Student: The target is a 2EXR domain-containing protein from Periconia, possibly just one domain of it: MASFMSLPPEIRTEIYDLCLFPQHDYVAIHYCTKPRDLVSTTFKSPIFRLSAQIRTEALIRLFKTKAFEFSDLASMLRLLNWAGDYADMIKEVKIYVFKEITDETVVEQLRERLATMKGLKTITLLRSKTPNGMPSTIWYNMMRTVRVTEKAETQGVRINSVRVGQ

The starting minibinder is: MKTLFEKAKEAAKEFFKENPNADFFDFFDDLIDKASSAKDRNKIYQFFEKLTPEELEELMKIAQ

Predicted structure:
């Protein structure tokens, strides 16, 4: 049988596109706060375990072509640390503006990390409608998420804000 | 001469008259969108970060 690697690169790429998150133009990284969450959820496909060359090609295709959506800042930091140099291929990240308190260490590390991502073009902030009378502590926590974008924005990254759901 | 906070209250009143279904974050986004530079956006960020809880509550009530 002809091996998968004997297929033209263009054909292998089409196979990766069909196998990896084919229904969405984004990858959802939600609540991946434990060391193994990424492998057991987002990167569980057998294609990442077939061979080192296939894993590398599949990861390159995934990181170059998909936006990455994060439910929280800790999950974003975990993905970016796990991805290493692959993170430089990411063109768009989407971040939920959460009400929960985030560790200031995570915020500072992400502010610096986002500014170093060579391929990053757009950060999209996803937020829900804020009710009137929202406590000030919730506003301050939401602003911490917004300020994660500060250094990247000074370097030309576009910041979008989108209201989603309810 | 009006303080920056008083100017912000006036801007909020105008915004919510024109946008009655908007929320407070929409007002913040509008100010950011109208800013002409990253430095001006940063000044808006810093203004909102330095609001006292009382000032922030006062601005949020205008959104009602």
């Amino acid at each position: 049988m002809a091996s998968f690697m004997s297929l033209p690169p263009e054909i292998r790429t089409e196979i990766y596109d069909l196998c990896l998150f084919p229904q969405h133009d984004y990858v959802a990284i939600h609540y991946c706060t434990k060391p193994r969450d990424l492998v057991s959820t987002t990167f569980k496909s057998p294609i990442f375990r077939l061979s080192a060359q296939i894993r590398t090609e599949a990861l390159i295709r995934l990181f170059k072509t998909k936006a990455f959506e994060f439910s929280d800042l800790a999950s974003m930091l975990r993905l970016l640390n796990w991805a290493g140099d692959y993170a430089d291929m990411i063109k768009e990240v989407k971040i939920y503006v959460f009400k929960e308190i985030t560790d200031e260490t995570v915020v500072e590390q992400l502010r610096e990390r986002l500014a170093t991502m060579k391929g990053l073009k757009t950060i999209t902030l996803l937020r829900s409608k804020t009710p009137n009378g929202m406590p000030s502590t919730i506003w301050y926590n939401m602003m911490r998420t917004v300020r994660v974008t500060e250094k990247a924005e000074t370097q030309g990254v576009r910041i979008n804000s989108v209201r989603v759901g309810q | 001469m009006k303080t920056l906070f008083e100017k912000a209250k006036e801007a909020a009143k105008e915004f919510f008259k024109e946008n009655p279904n908007a929320d407070f974050f929409d007002f913040f986004d509008d100010l950011i969108d109208k800013a002409s530079s990253a430095k001006d956006r940063n000044k808006i960020y810093q203004f909102f970060e330095k609001l006292t809880p009382e000032e922030l509550e006062e601005l949020m009530k205008i959104a009602q």

All structures and binding effects here are computed, with nothing measured.

What happens with tyrosine in place of the binder's Phe25 and tryptophan in place of its Phe48?

Tutor: Predicted binding is reduced. Neither this variant nor the start settles reliably on the target, so contacts cannot explain why. The start remains the current lead.

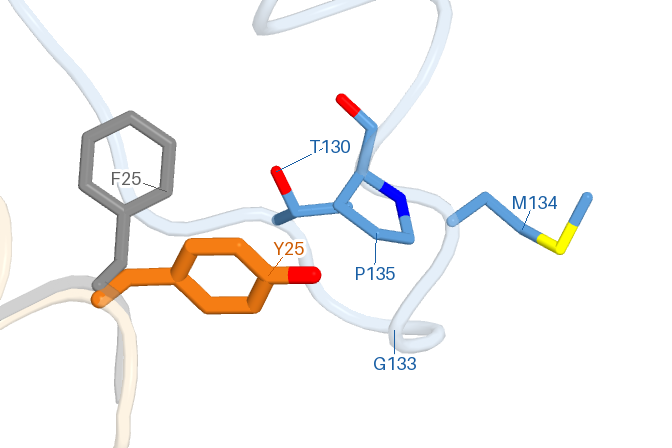
Tyrosine (orange) in place of Phe25 (gray) near target Thr130 and Met134 (blue), with the old binder overlaid on the new pose. In every panel, a dashed line is a polar contact in that particular model; only those that persist from model to model count as bonds in the text.

Student: And glutamate in place of Asp23, with lysine in place of Arg41?

Tutor: Predicted binding is essentially unchanged. Both mutations preserve charge, and the binder's placement stays uncertain. Neither is kept.

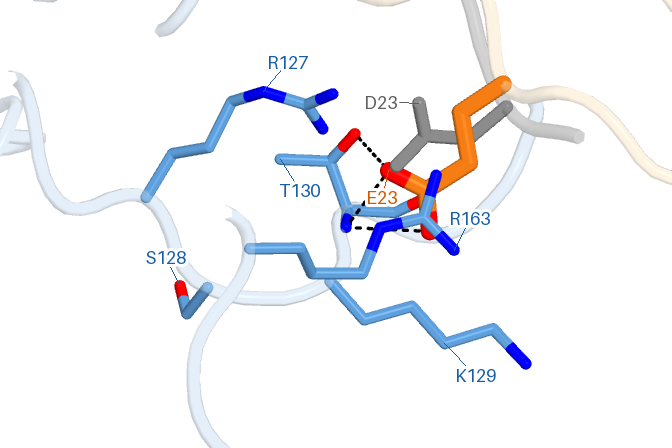
Glutamate in place of Asp23, near target Arg127, Lys129 and Arg163.

Student: What about tyrosine in place of Arg41 and glutamine in place of Ala63?

Tutor: This round is predicted to be damaging. There is still no dependable pose to interpret, so the start stands.

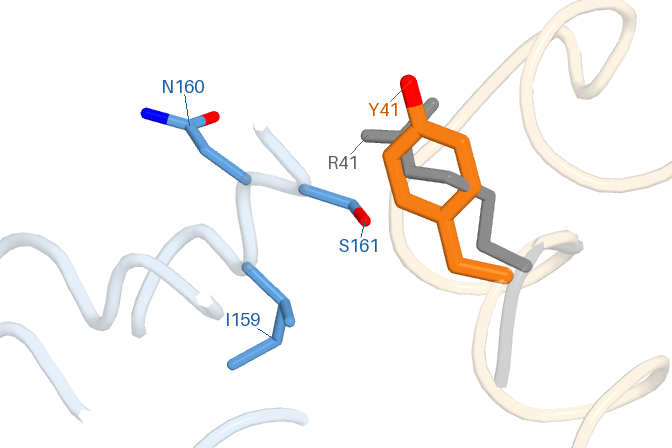
Tyrosine in place of Arg41 near target Ile159 and Ser161, with the old binder overlaid on the new pose.

Student: Leucine in place of Phe24 and aspartate in place of Gln46?

Tutor: The modelled interface improves, and a credible pose emerges. Leu24, in the binder's second helix, rests against the target's Trp139, while Asp46, in the third, forms a salt bridge with the target's Arg147. Either the hydrophobic fit or the charge pairing could be responsible. This becomes the current lead.

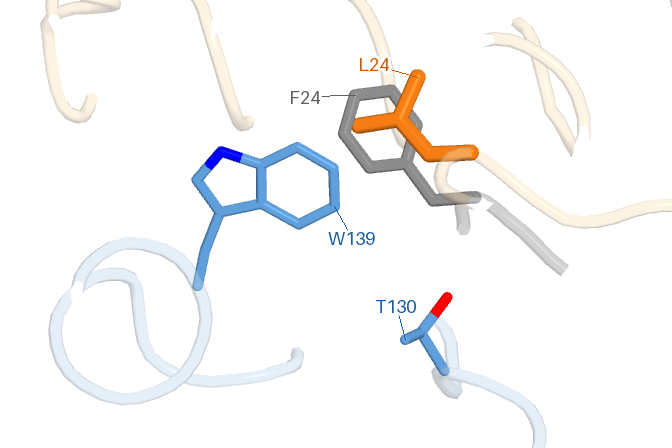
Leucine in place of Phe24, beside target Thr130 and Trp139.

Student: How about tyrosine in place of Lys43 and isoleucine in place of Leu56?

Tutor: They are expected to reduce affinity, and the pose becomes uncertain again. Lys43 has no lasting target contact, but Leu56, in the fourth helix, lies against the target's Ser136 and Trp139. Isoleucine branches nearer the backbone and may fit there less well. Both are dropped.

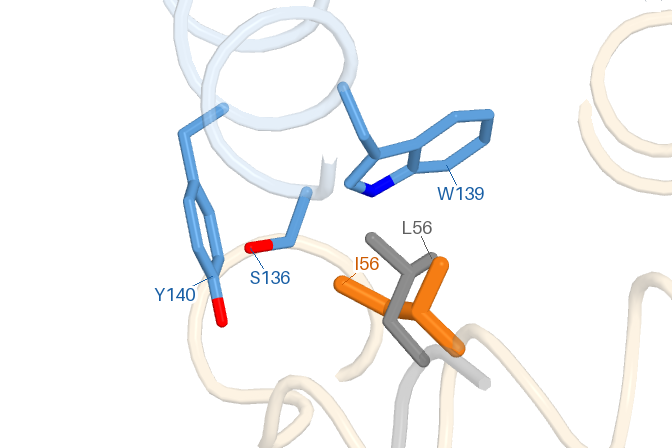
Isoleucine in place of Leu56, near target Ser136, Trp139 and Tyr140.

Student: Serine in place of Asn42 and arginine in place of Tyr45?

Tutor: Predicted binding is improved, and both carry forward. Tyr45 lies against the target's Val146 and Arg147 and hydrogen-bonds to Glu153. Arg45 contacts Val146 and Glu150 and forms a salt bridge with Glu153, so positive charge plausibly suits this acidic patch. Ser42 gives up a faint contact with Glu150. Asp46 loses its salt bridge, which suggests that bond is dispensable.

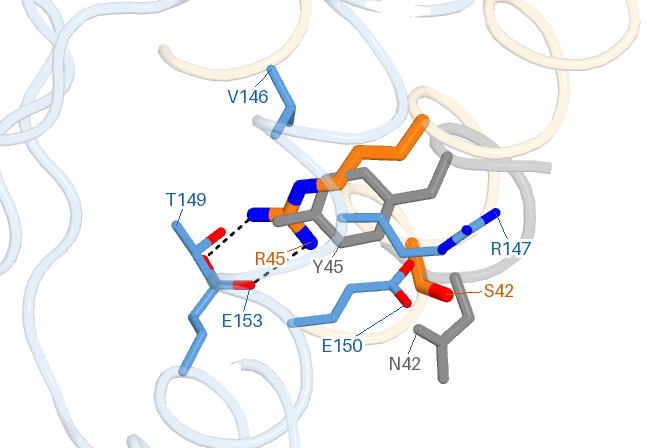
Arginine in place of Tyr45 and serine in place of Asn42, near target Val146, Glu150 and Glu153.

Student: Tyrosine in place of Asp29, with isoleucine in place of Leu56?

Tutor: The modelled interface deteriorates sharply. In the second helix, Asp29's salt bridge to the target's Arg127 and hydrogen bond to Ser161 give way to a ring against Leu125, Val146, Ile159 and Ser161. Ile56 adds Tyr140 to its contacts, but binder residues Asp23, Phe25 and Arg41 each lose one. The bulky ring may displace its neighbors, though isoleucine could also be at fault. Neither stays.

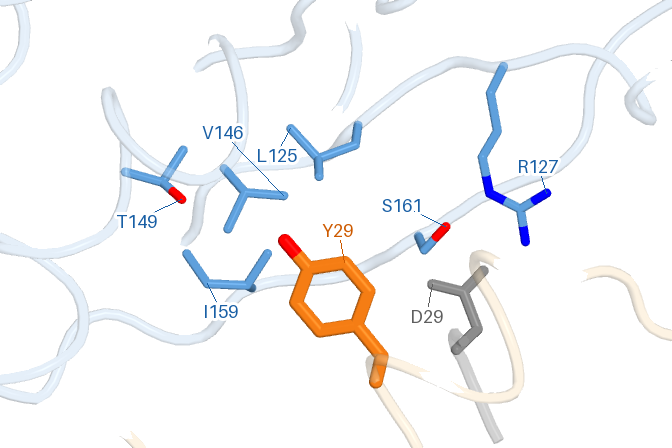
Tyrosine in place of Asp29, among target Leu125, Arg127, Ile159 and Ser161.

Student: Phenylalanine in place of Leu24 and asparagine in place of Leu51?

Tutor: The pair is predicted to be damaging and is discarded. Phe24 still meets the target's Trp139, and Asn51, in a loop, adds a hydrogen bond to Tyr140 alongside the existing backbone one. Other contacts appear, while Arg45 leaves Val146. These shifts do not clearly explain the decline.

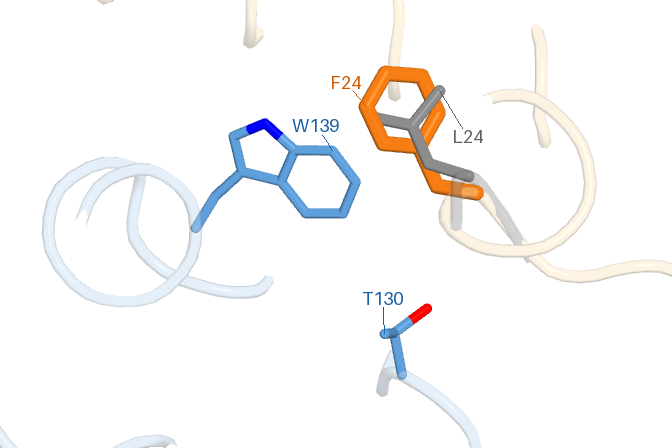
Phenylalanine in place of Leu24, beside target Thr130 and Trp139.

Student: Tyrosine in place of both Leu24 and Glu49?

Tutor: Predicted binding is greatly reduced, with no reliable pose left. In the current lead, which stands, Leu24 meets the target's Trp139, and Glu49, in the third helix, touches Met143 and pairs with Arg147. Either spot may lack room for the ring.

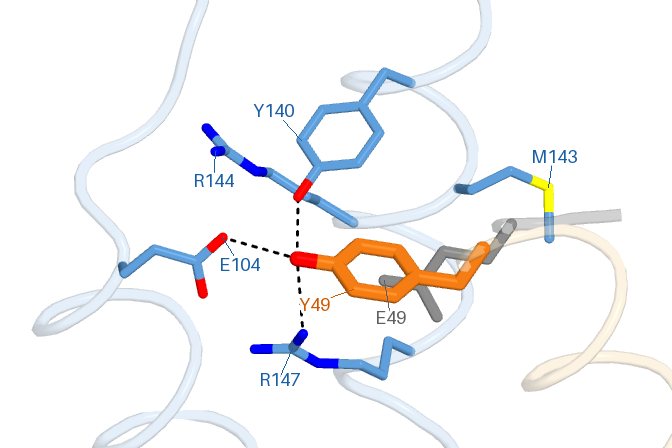
Tyrosine in place of Glu49, near target Tyr140, Met143 and Arg147.

Student: Valine in place of Leu24 and leucine in place of Met60?

Tutor: The modelled interface deteriorates, so neither is kept. Val24 retains the target's Trp139, but Leu60, in the fourth helix, only grazes Met134, against which methionine sits snugly. Ser42 gains a hydrogen bond to Glu150 as Arg45 loses contact with it. The shorter side chains may lack reach.

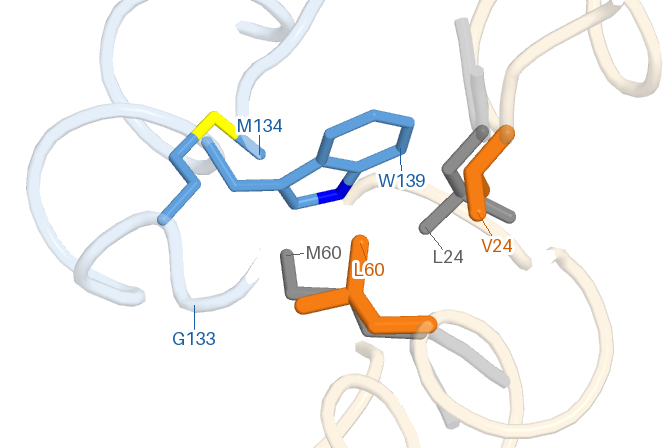
Valine in place of Leu24 and leucine in place of Met60, near target Met134 and Trp139.

Student: Aspartate in place of Asn21, methionine in place of Asp29 and asparagine in place of Lys50?

Tutor: Together they are expected to enhance affinity, giving a new current lead. Loop residue 21 moves its backbone hydrogen bond from the target's Lys129 to Arg163. Met29 trades aspartate's polar bonds for packing against Ser161, and Arg45 slips off Val146. Position 50 holds no steady contact either way. Flexible methionine may fit against the target's strands better than rigid tyrosine, but the credit cannot be divided.

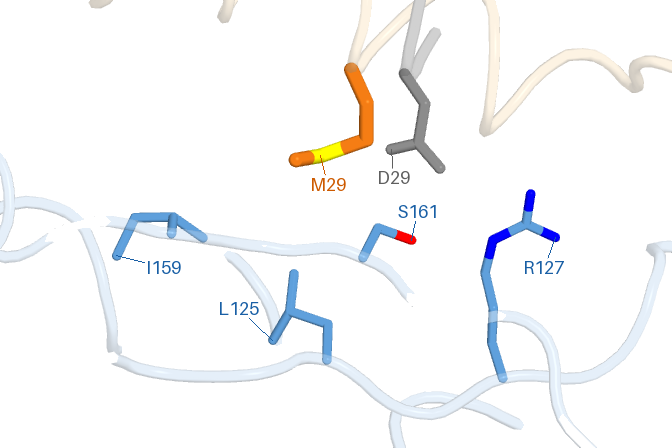
Methionine in place of Asp29, near target Arg127, Ile159 and Ser161.

Student: Tyrosine in place of Phe25 and lysine in place of Arg41?

Tutor: Predicted binding is reduced, and both are dropped. Phe25, in the second helix, nestles among the target's Val97, Arg127, Trp139, Met142, Met143 and Val146. Tyrosine loses Val97 and Trp139, perhaps because its hydroxyl suits this mostly hydrophobic pocket poorly. Lys41 preserves arginine's salt bridge to Glu153. Asp46 regains Arg147, while Asp21 loses Arg163.

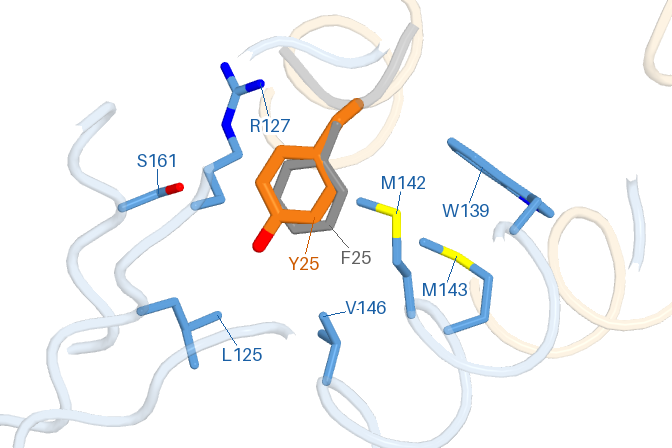
Tyrosine in place of Phe25, among target Arg127, Trp139, Met142 and Val146.

Student: Glutamate in place of Asp21 and isoleucine in place of Phe25?

Tutor: A large drop in affinity is predicted. Glu21 keeps the backbone bond to the target's Arg163, and Met29 gains Ile159, but Ile25 reaches only Arg127, Trp139 and Met142. An underfilled pocket is the likeliest cause. The current lead stands.

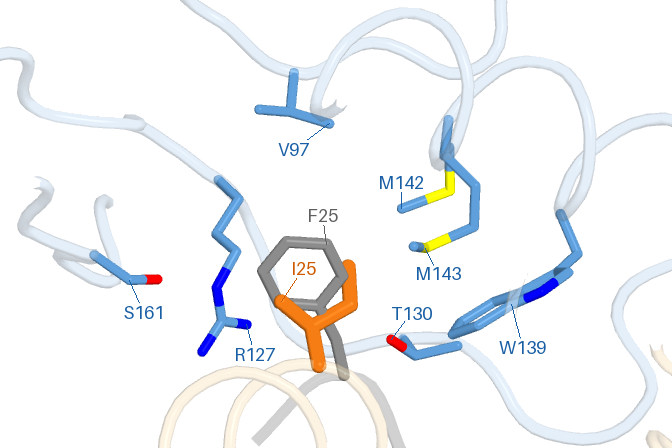
Isoleucine in place of Phe25, near target Arg127, Trp139 and Met142.

Student: Aspartate in place of Phe25, with isoleucine in place of Leu56?

Tutor: This round is predicted to be severely damaging and is discarded. With no trustworthy pose, neither Phe25's pocket contacts nor Leu56's hold on the target's Ser136 and Trp139 has a clear replacement. Burying a charge among hydrophobic groups is probably costly, although Ile56 again confounds the comparison.

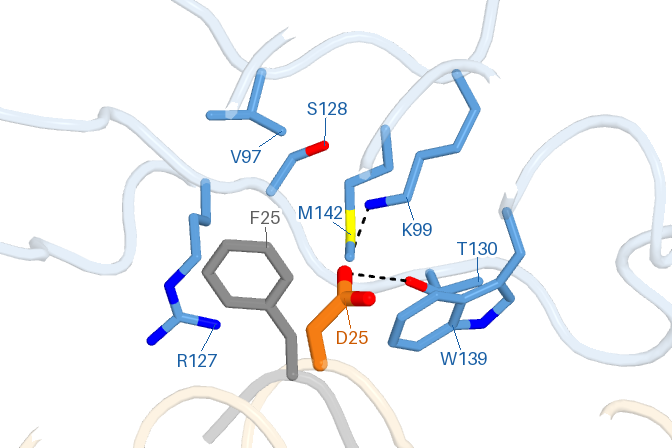
Aspartate in place of Phe25, near target Val97, Arg127 and Trp139.

Student: Isoleucine in place of Phe48 and alanine in place of Pro53?

Tutor: The modelled interface deteriorates badly, and the pose becomes unreliable. Phe48 leans on the target's Trp139 and makes a backbone hydrogen bond to it, while Pro53 sits against Ser136. Their rings may also help shape the binder's turn from third to fourth helix. Both originals stay.

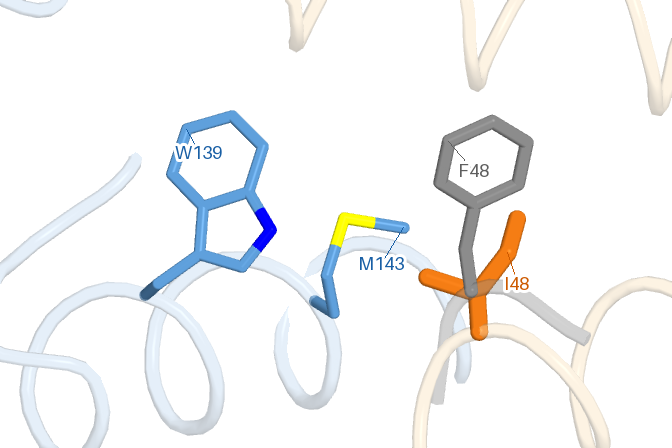
Isoleucine in place of Phe48, near target Trp139 and Met143.

Student: Alanine in place of Glu49 and proline in place of Leu51?

Tutor: These are predicted to be advantageous, and both join the current lead. Ala49 gives up the salt bridge to the target's Arg147 and only brushes Tyr140 and Met143. Pro51 keeps the backbone bond to Tyr140 and adds packing against Trp139 and Tyr140, while Met29 gains Ile159 and Asn160. Proline may stiffen the loop against those aromatic rings, with alanine leaving room.

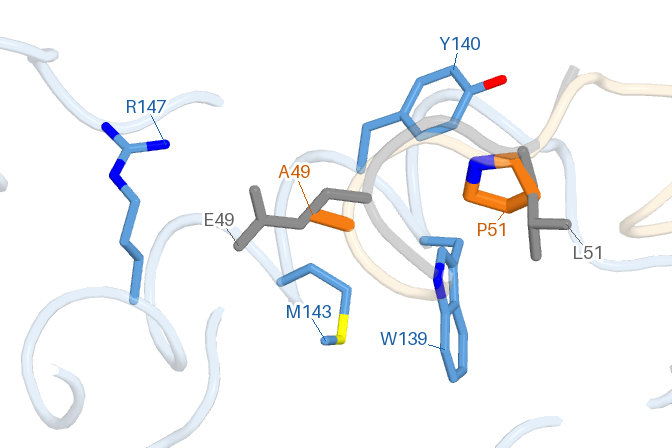
Proline in place of Leu51 and alanine in place of Glu49, near target Trp139, Tyr140 and Arg147.

Student: Tyrosine in place of Arg45 and glutamate in place of Ala49?

Tutor: Predicted binding is sharply reduced, so both reversions are dropped. Tyr45 touches the target's Arg147 and Glu150 and keeps a hydrogen bond to Thr149, but lacks arginine's bonds to Glu153 and the Val146 backbone. Glu49 and Asp46 both pair with Arg147, while Phe25 loses Trp139. Salt bridges to Arg147 apparently cannot make up for such losses.

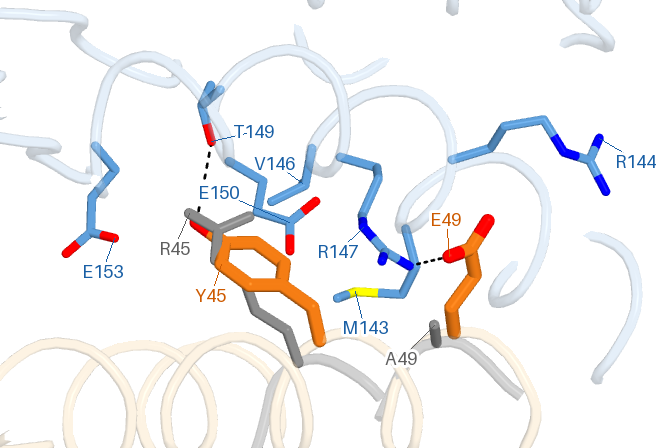
Tyrosine in place of Arg45 and glutamate in place of Ala49, near target Arg147, Glu150 and Glu153.

Student: Methionine in place of Phe25 and threonine in place of Ala49?

Tutor: They are expected to reduce affinity and are not kept. Met25 covers much of the pocket and adds the target's Met143, but misses Val97 and Leu125. Thr49 makes only glancing contacts, as alanine does, and Met29 loses Asn160. A flexible chain may fill the pocket less well than a flat ring.

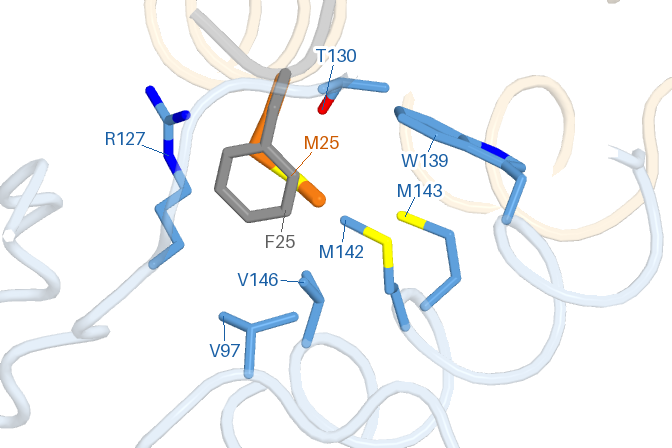
Methionine in place of Phe25, among target Val97, Trp139, Met142 and Met143.

Student: Which design is best overall?

Tutor: The one that gains Ala49 and Pro51, with a confidently modelled interface and predicted binding far better than the start: MKTLFEKAKEAAKEFFKENPDADLFDFFMDLIDKASSAKDRSKIRDFFANPTPEELEELMKIAQ

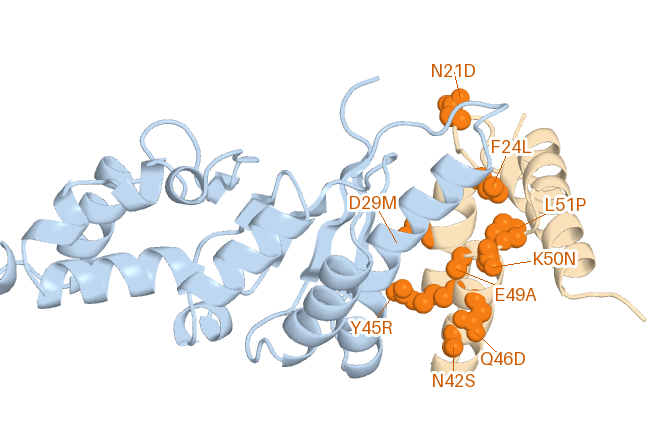
The final complex, with the target pale blue, the binder pale orange and side chains differing from the start as orange spheres.

Student: So what does this target want from a binder?

Tutor: The predictions favor a hydrophobic center with matched charges on either side, though mutations always come in groups, so individual preferences are inferences. The binder's Phe25 fills the pocket formed by the target's Val97, Leu125, Arg127, Trp139, Met142 and Val146, with Phe28 alongside on Met143 and Val146. Binder residues Leu24, Phe48, Pro51 and Leu56 gather around the target's Trp139. Pro53 meets Ser136, and flexible methionines at 29 and 60 reach the target's Ile159 strand and Met134.

On one flank, the binder's acidic Asp23 and Asp26 pair with the target's Arg127 and Arg163. On the other, its long, positive Arg45 reaches Glu153. A small side chain seems to suit position 49.

The predictions argue against replacing Phe25, and against aromatic rings or valine at 24, tyrosine at 29, 45 or 49, and isoleucine at 48 or 56. They also discourage pursuing salt bridges to the target's Arg147 at the expense of the packing around Trp139.